A nanobody against a PTS EIIA type-4 domain

The target was the PTS EIIA type-4 domain-containing protein from Gemmatimonadota.

Target sequence: MSDGVEQETPVRAIVAGHGTFASGIISAVDQITGRGGQFVAFSNTGLGLDDIQGTLAAALDASHARVIFTDLPAGSCTMAVRRMIRDRPGVLLVTGINLSLLLDFAMQDDADPAHAVQAALDRGRASMVVHGA

Starting nanobody, numbered sequentially along the chain: DVQLVESGGGSVQAGGSLRLSCAASGRTSSIWFMAWFRQAPGKEREFVVAIKWSDGSASYADSVKGRFTISVDNAKDTVYLQMNSLKPEDTAVYYCAAVSLYSRARVMQFYWGLGTQVTVSS

The predicted pose of the binder on its target:
């Protein structure tokens, strides 16, 4: 067991997306709350659909995380996760996330991923409003 | 950075066995898990298996379950893929990959080997 590289905070969820979406949104959560360490960032750059599916499945197994957040309601990350979770009961996918959604999830200490995800989703949806219309 | 060297590829008749090795060097303490991917001619690369560096727990693609076994030798920073009951459809270049996870950043970083050819004739 390597002392210097052990993860001190358990990984609760993976964030997956294009470019630097995942690392960027996690960095914002961490700046605001200090709680970004519960997430692992994944970028689809340079990876085909099956690469993404296999890698994210392996990451779930290696981390015990039960939630994956993706940047868009469709696209390679979301499609790969949808394929992968068909045979993985208890793994939840939340697509098209925004910062408010991820902030709310990060602040919850609830052990039940389904409850935490639903609360975060409700908060994320409520945060999107139009002013000046 | 992590460097990866695969070995053990070759030709075998259907039903035969091969053992692949992947030796990791460099910043191996940053490795979260190791994986094998494969790419057959004219096809997209596909996932085969991954193994968690720290505890040896493994996750297999359905197409290889029960035939392939991955293991890790932490003393040599090397993973092994035992491939039994080989089929012509297992013919591919097999790529070793390391997925590193740096402590504070928690961004997955891929490192790839150059690949080793496995040919299974009927």
């Amino acid at each position: 067991m390597s002392d210097g590289v052990e993860q001190e905070t358990p990984v609760r969820a993976i964030v997956a997306g294009h470019g630097t979406f995942a690392s960027g949104i996690i960095s914002a959560v961490d700046q605001i709350t200090g709680r970004g360490g519960q997430f692992v960032a994944f970028s689809n750059t340079g990876l085909g659909l099956d690469d993404i599916q296999g890698t994210l499945a392996a990451a779930l197994d290696a981390s015990h995380a039960r939630v994956i957040f993706t940047d868009l309601p469709a696209g390679s990350c979301t499609m790969a996760v949808r394929r992968m979770i068909r045979d993985r009961p208890g793994v939840l996918l939340v697509t098209g996330i925004n910062l408010s959604l991820l902030l709310d999830f990060a602040m919850q200490d609830d052990a039940d991923p389904a409850h935490a995800v639903q609360a975060a989703l409700d908060r994320g949806r409520a945060s999107m409003v139009v002013h000046g219309a | 950075d992590v460097q990866l060297v695969e070995s053990g590829g070759g030709s075998v008749q259907a039903g035969g066995s091969l053992r692949l090795s992947c030796a990791a060097s460099g910043r191996t303490s940053s490795i979260w898990f190791m994986a094998w991917f494969r790419q057959a001619p004219g096809k997209e690369r596909e996932f085969v298996v991954a193994i968690k560096w720290s505890d040896g727990s493994a996750s297999y693609a359905d197409s290889v379950k029960g035939r392939f076994t991955i293991s890790v030798d932490n003393a040599k920073d090397t993973v092994y893929l035992q491939m039994n009951s080989l089929k012509p459809e297992d013919t591919a270049v097999y790529y070793c990959a390391a997925v590193s996870l740096y402590s504070r950043a928690r961004v997955m970083q891929f490192y790839w080997g150059l690949g080793t050819q496995v040919t299974v004739s009927s």

All structures and binding effects described here were computed, not measured.

With A to L at position 50, S to G at 59, S to W at 103 and R to L at 106, the nanobody's predicted association with the target deteriorated sharply. No reliable complex emerged. In the starting design, R106 of CDR3 had hydrogen-bonded to target Q7 and the backbone of T9 and G37, which a leucine side chain cannot do. Binder S59 in CDR2 had bonded to target D61, while A50 and S103 only grazed the target. The starting design remained the template, the best design so far.

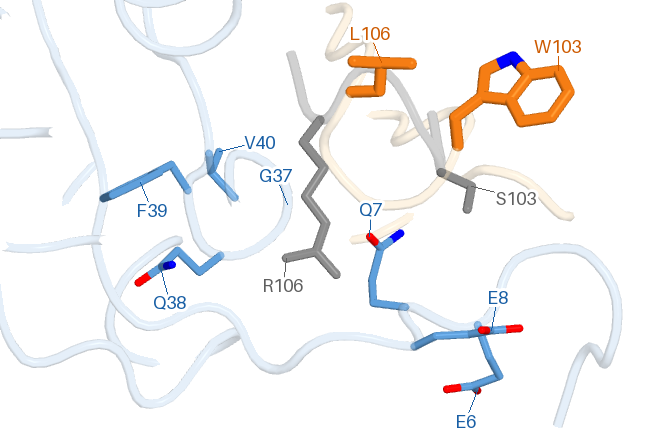
R to L at 106 and S to W at 103, laid onto the template's pose near target Q7, G37 and V40, with old side chains gray, new ones orange and target residues blue. Only one of the repeated predictions is pictured each time, with dashes for its possible hydrogen bonds; the text follows the consensus of the predictions, so the two can differ.

The binder was altered by S to Y at position 29 and R to Y at 106. Its modelled grip was greatly loosened, leaving no trustworthy pose. S29 in CDR1 had merely brushed target V5, so the well-connected arginine was the likelier loss, although this pair could not establish that.

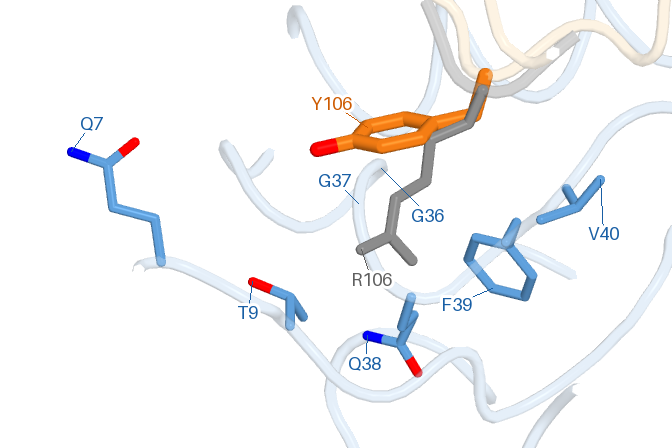
R to Y at 106, with target Q7, T9 and G37.

The computed effect of F to L at position 33, S to K at 59, L to I at 101 and V to K at 107 was strongly detrimental. Binder F33 had rested against target T55, A58 and A59, L101 against V40, and V107 against A41. Reshaping these largely nonpolar contacts, or adding charge among them, may have spoiled the fit, but the complex was too uncertain to tell.

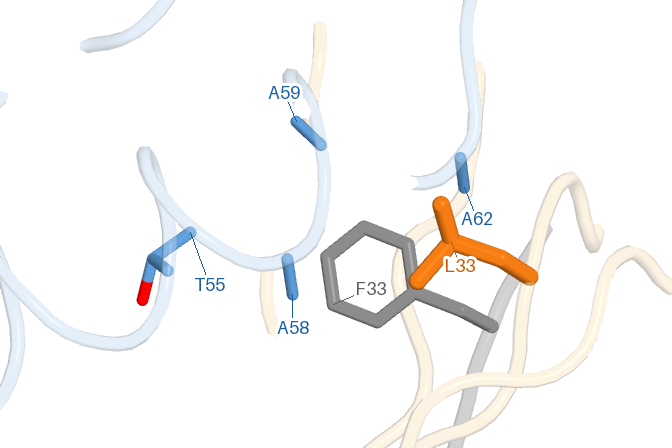
F to L at 33, with target T55, A58 and A59.

With R to Y at position 106 alone, predicted association fell steeply and the pose became unreliable. Arginine had lain along target V40 while hydrogen-bonding to the backbone of T9 and G37. A flexible, positively charged side chain suits backbone carbonyls, and a rigid, neutral ring probably could not replace it.

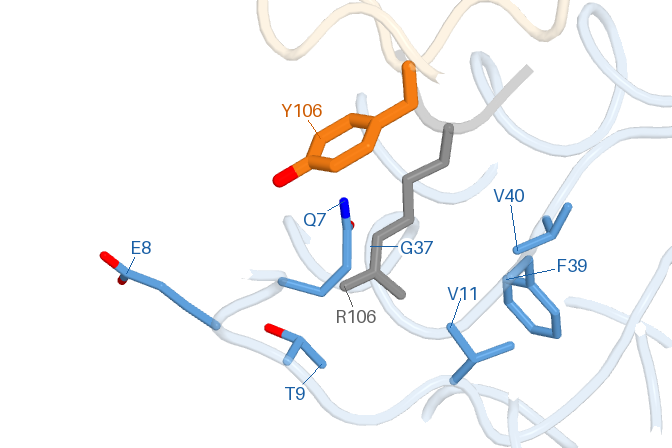
R to Y at 106, laid onto the template's pose near target T9, G37 and V40.

The next variant carried W to Y at position 32 and S to H at 103. Its modelled hold was far weaker, with no dependable placement. Binder W32 in CDR1 had covered target V40, A59, A62 and S63, a patch that a smaller ring might fill less well. The histidine, replacing a serine at the fringe of target Q7, could also have contributed.

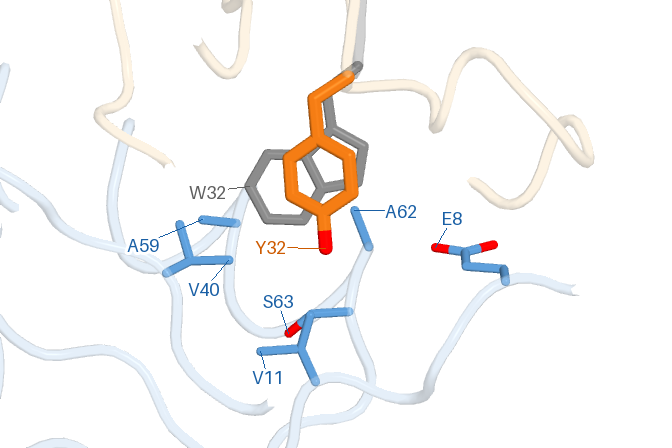
W to Y at 32, with target V40, A59, A62 and S63.

The predicted effect of S to G at position 59 and R to N at 106 was severely detrimental, again leaving the complex unresolved. Glycine had no hydroxyl to offer target D61. Asparagine, though polar, lacked the reach and charge that had presumably suited arginine to the backbone of target T9 and G37.

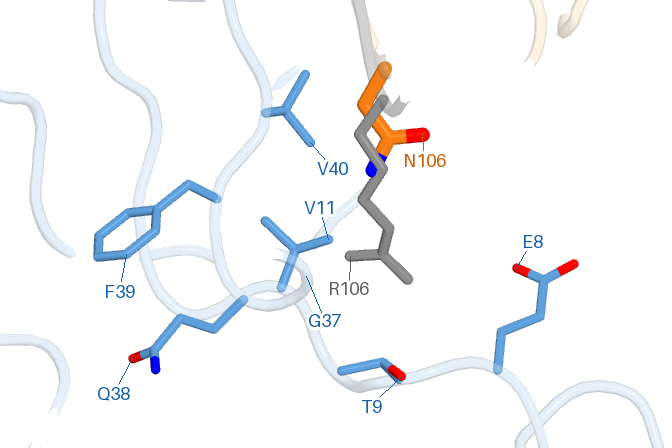
R to N at 106, with target T9, G37 and V40.

With S to N at position 103 and M to L at 108, computed association worsened greatly, and no credible pose remained. Binder M108 had nestled among target V40, F42 and A59, its backbone bonded to A41. Branched leucine may have fitted less readily than pliable methionine, though the changes were not separated.

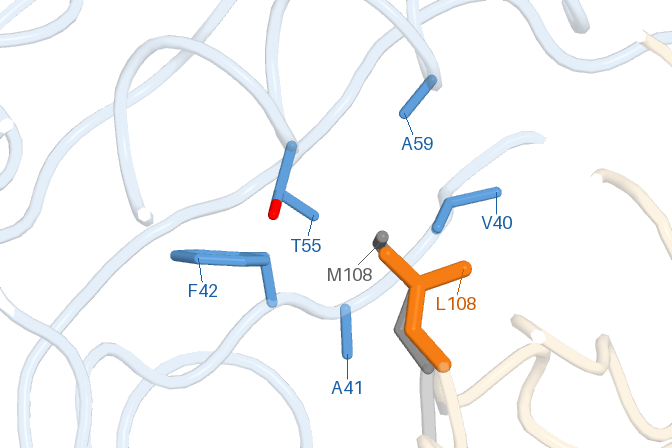
M to L at 108, with target V40, F42 and A59.

The binder was altered by F to I at position 110, in CDR3. Its predicted grip was greatly tightened. Phenylalanine had touched target F42, L47 and T55, whereas isoleucine met only L47. Lost contacts do not by themselves explain a gain, but the smaller hydrophobic side chain may have let the loop settle more comfortably. This variant became the template.

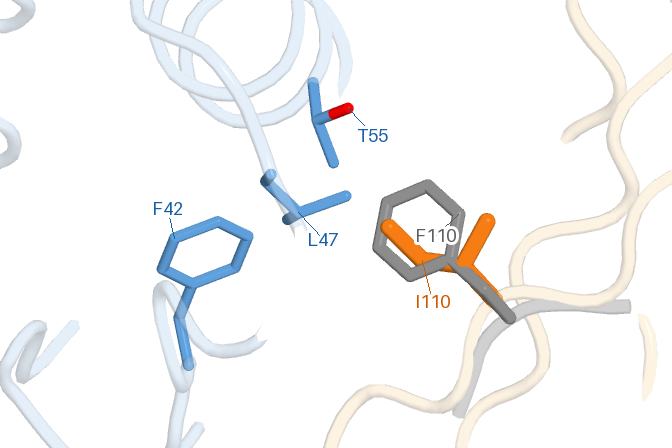
F to I at 110, with target F42, L47 and T55.

The computed effect of M to V at position 34 and A to V at 105 was favorable. Position 34 made no lasting target contact in either form. In CDR3, V105 reached target I26 and S27, which alanine had not engaged. Added nonpolar contact with this helix was a plausible cause, although an internal effect of V34 could not be excluded. Both changes were carried forward.

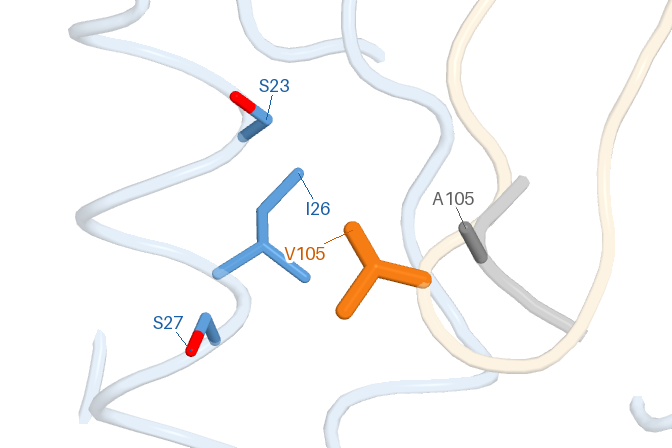
A to V at 105, with target S23, I26 and S27.

With S to V at position 29, S to Y at 59, L to T at 101 and V to I at 107, predicted association deteriorated. Binder Y59 lay against target A57, D61 and R88, exchanging the hydrogen bond to D61 for one to R88, and I107 shifted from target A41 to S23. Meanwhile, position 29 left target M1 and only skimmed D3, and T101 nearly lost target V40. Poorer cover of that valine may have outweighed the new contacts. The template stood.

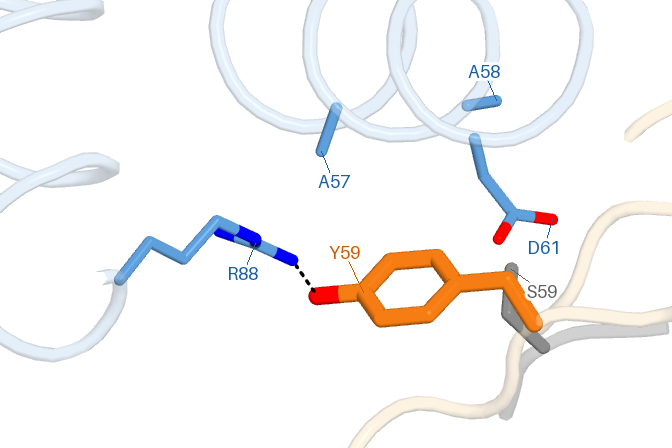
S to Y at 59, with target A57, D61 and R88.

The binder was next given R to K at position 104, R to Y at 106, M to V at 108 and I to F at 110. Its modelled grip slackened drastically, with no reliable pose. Y106 had already fared badly alone, and F110 undid an earlier gain. The variant also disturbed R104's salt bridge to target D30 and M108's seat beside target F42.

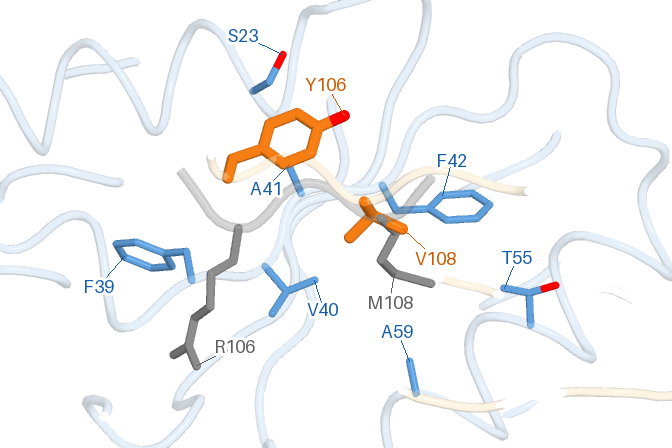
R to Y at 106 and M to V at 108, laid onto the template's pose near target V40, A41 and F42.

The predicted effect of S to Q at position 29, F to L at 33, S to E at 54 and V to G at 107 was strongly detrimental. Leucine offered target T55, A58 and A59 less surface, and glycine left no side chain for target A41. Binder S54 had touched target D3, which might repel a glutamate, and S29 had touched target M1. Without a convincing complex, these explanations stayed tentative.

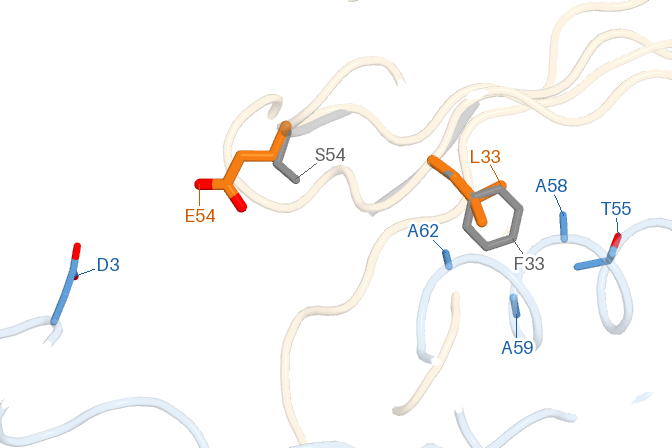
F to L at 33 and S to E at 54, with target D3, A58 and A59.

With R to K at position 106, computed association held about level. Lysine gave up the salt bridge that arginine had made to target E8 in this template, but kept the backbone bonds to T9, G37 and A41 and the contact with V40. Length and positive charge apparently mattered more than the bridge. The template was unchanged.

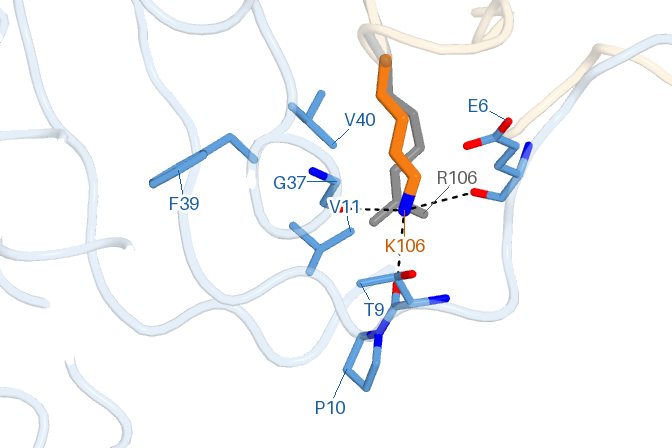
R to K at 106, with target T9, G37 and V40.

The binder was altered by Y to E at position 102, S to G at 103, R to K at 106 and V to T at 107. Its predicted grip was tightened. Positions 102 and 103 stayed clear of the target, and T107 met target A41 as valine had. K106 retained its bonds to target G37 and A41 but lost arginine's to E8 and T9. The contacts did not explain the gain, which might reflect the shape of CDR3. All four changes entered the template.

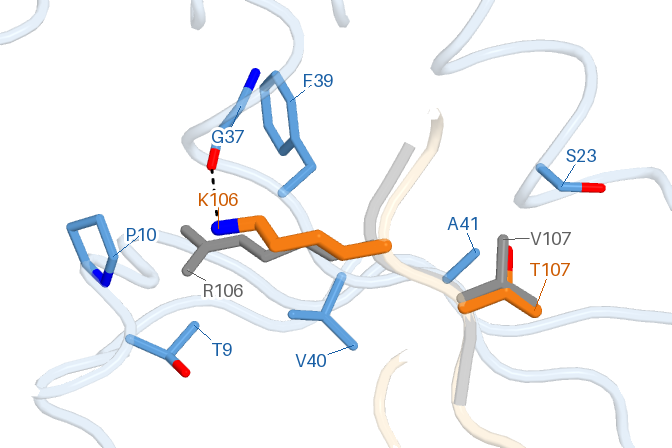
R to K at 106 and V to T at 107, with target G37, V40 and A41.

The modelled effect of S to A at position 59 and R to K at 104 was roughly neutral. Binder A59 still touched target D61 without a hydrogen bond, and K104 did not keep the salt bridge to target D30. Both polar links therefore seemed dispensable. Neither change was kept.

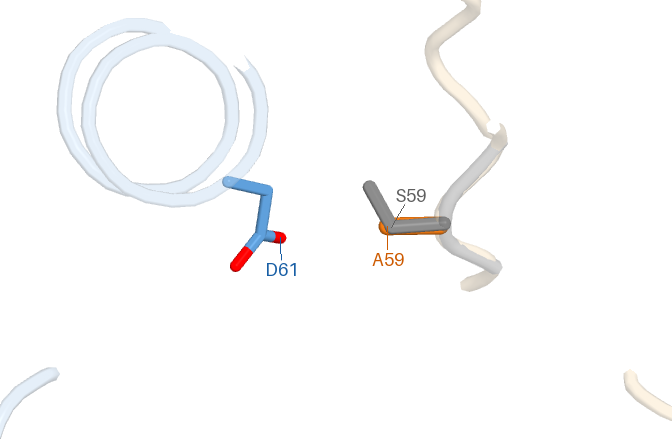
S to A at 59, with target D61.

With D to S at position 55 and R to I at 104, predicted association stayed about the same. Position 55 in CDR2 had no lasting target contact before or after. The bridge to target D30 again vanished at little apparent cost, perhaps because water competes well for such charges. The template remained.

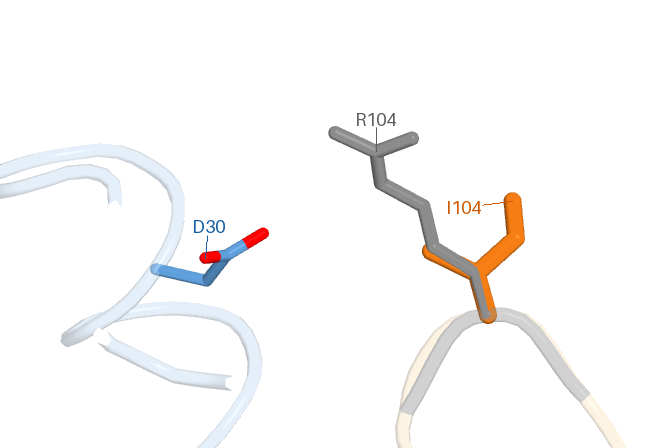
R to I at 104, with target D30.

The binder was altered by I to W at position 110. Its computed grip was greatly loosened, and the change was discarded. Tryptophan kept the contact with target L47 and added T55, which phenylalanine had also touched. Both aromatic residues thus reached more of the target yet fared much worse than isoleucine, suggesting limited room.

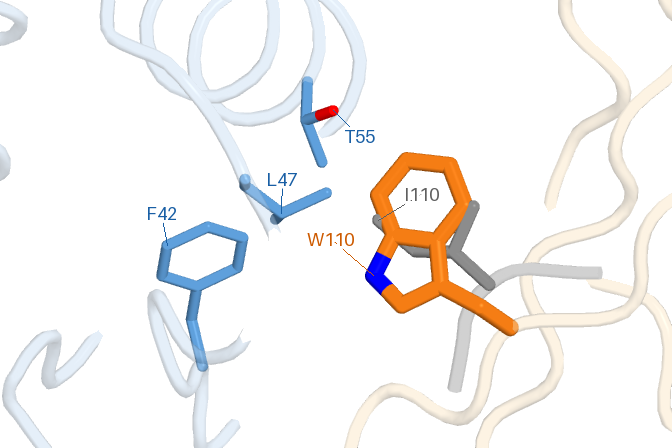
I to W at 110, with target F42, L47 and T55.

The best design combined V34, E102, G103, V105, K106, T107 and I110. It was predicted to bind far better than the starting nanobody, with a confidently modelled interface.

Final sequence: DVQLVESGGGSVQAGGSLRLSCAASGRTSSIWFVAWFRQAPGKEREFVVAIKWSDGSASYADSVKGRFTISVDNAKDTVYLQMNSLKPEDTAVYYCAAVSLEGRVKTMQIYWGLGTQVTVSS

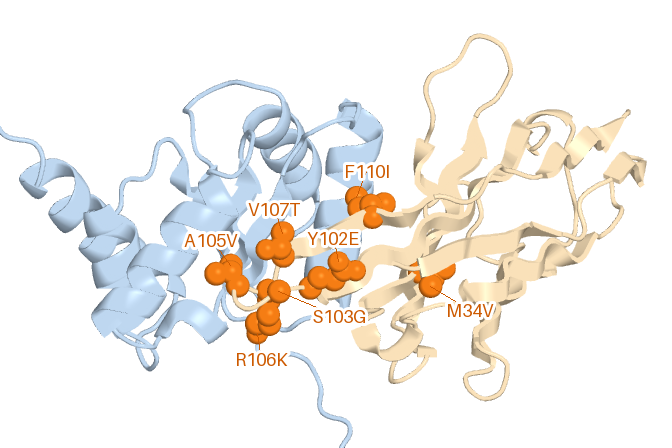
The final complex, with the target pale blue, the binder pale orange and side chains that differ from the start as orange spheres.

The predictions favored a CDR3 whose backbone at positions 106 and 108 paired with target A41. Binder position 106 called for a long, positive side chain, arginine or lysine, while tyrosine, leucine and asparagine appeared only in much poorer variants. Position 110 favored compact isoleucine against target L47 over an aromatic ring. Valine at 105, against the helix bearing target I26, accompanied a further gain.

The favored designs also kept binder W32, F33, L101 and M108 over the largely nonpolar surface of target V40, F42, A58, A59 and A62, with valine or threonine at 107. Shrinking or reshaping those four accompanied predicted losses, though always alongside other changes. By contrast, the polar links from binder positions 59 and 104 appeared optional.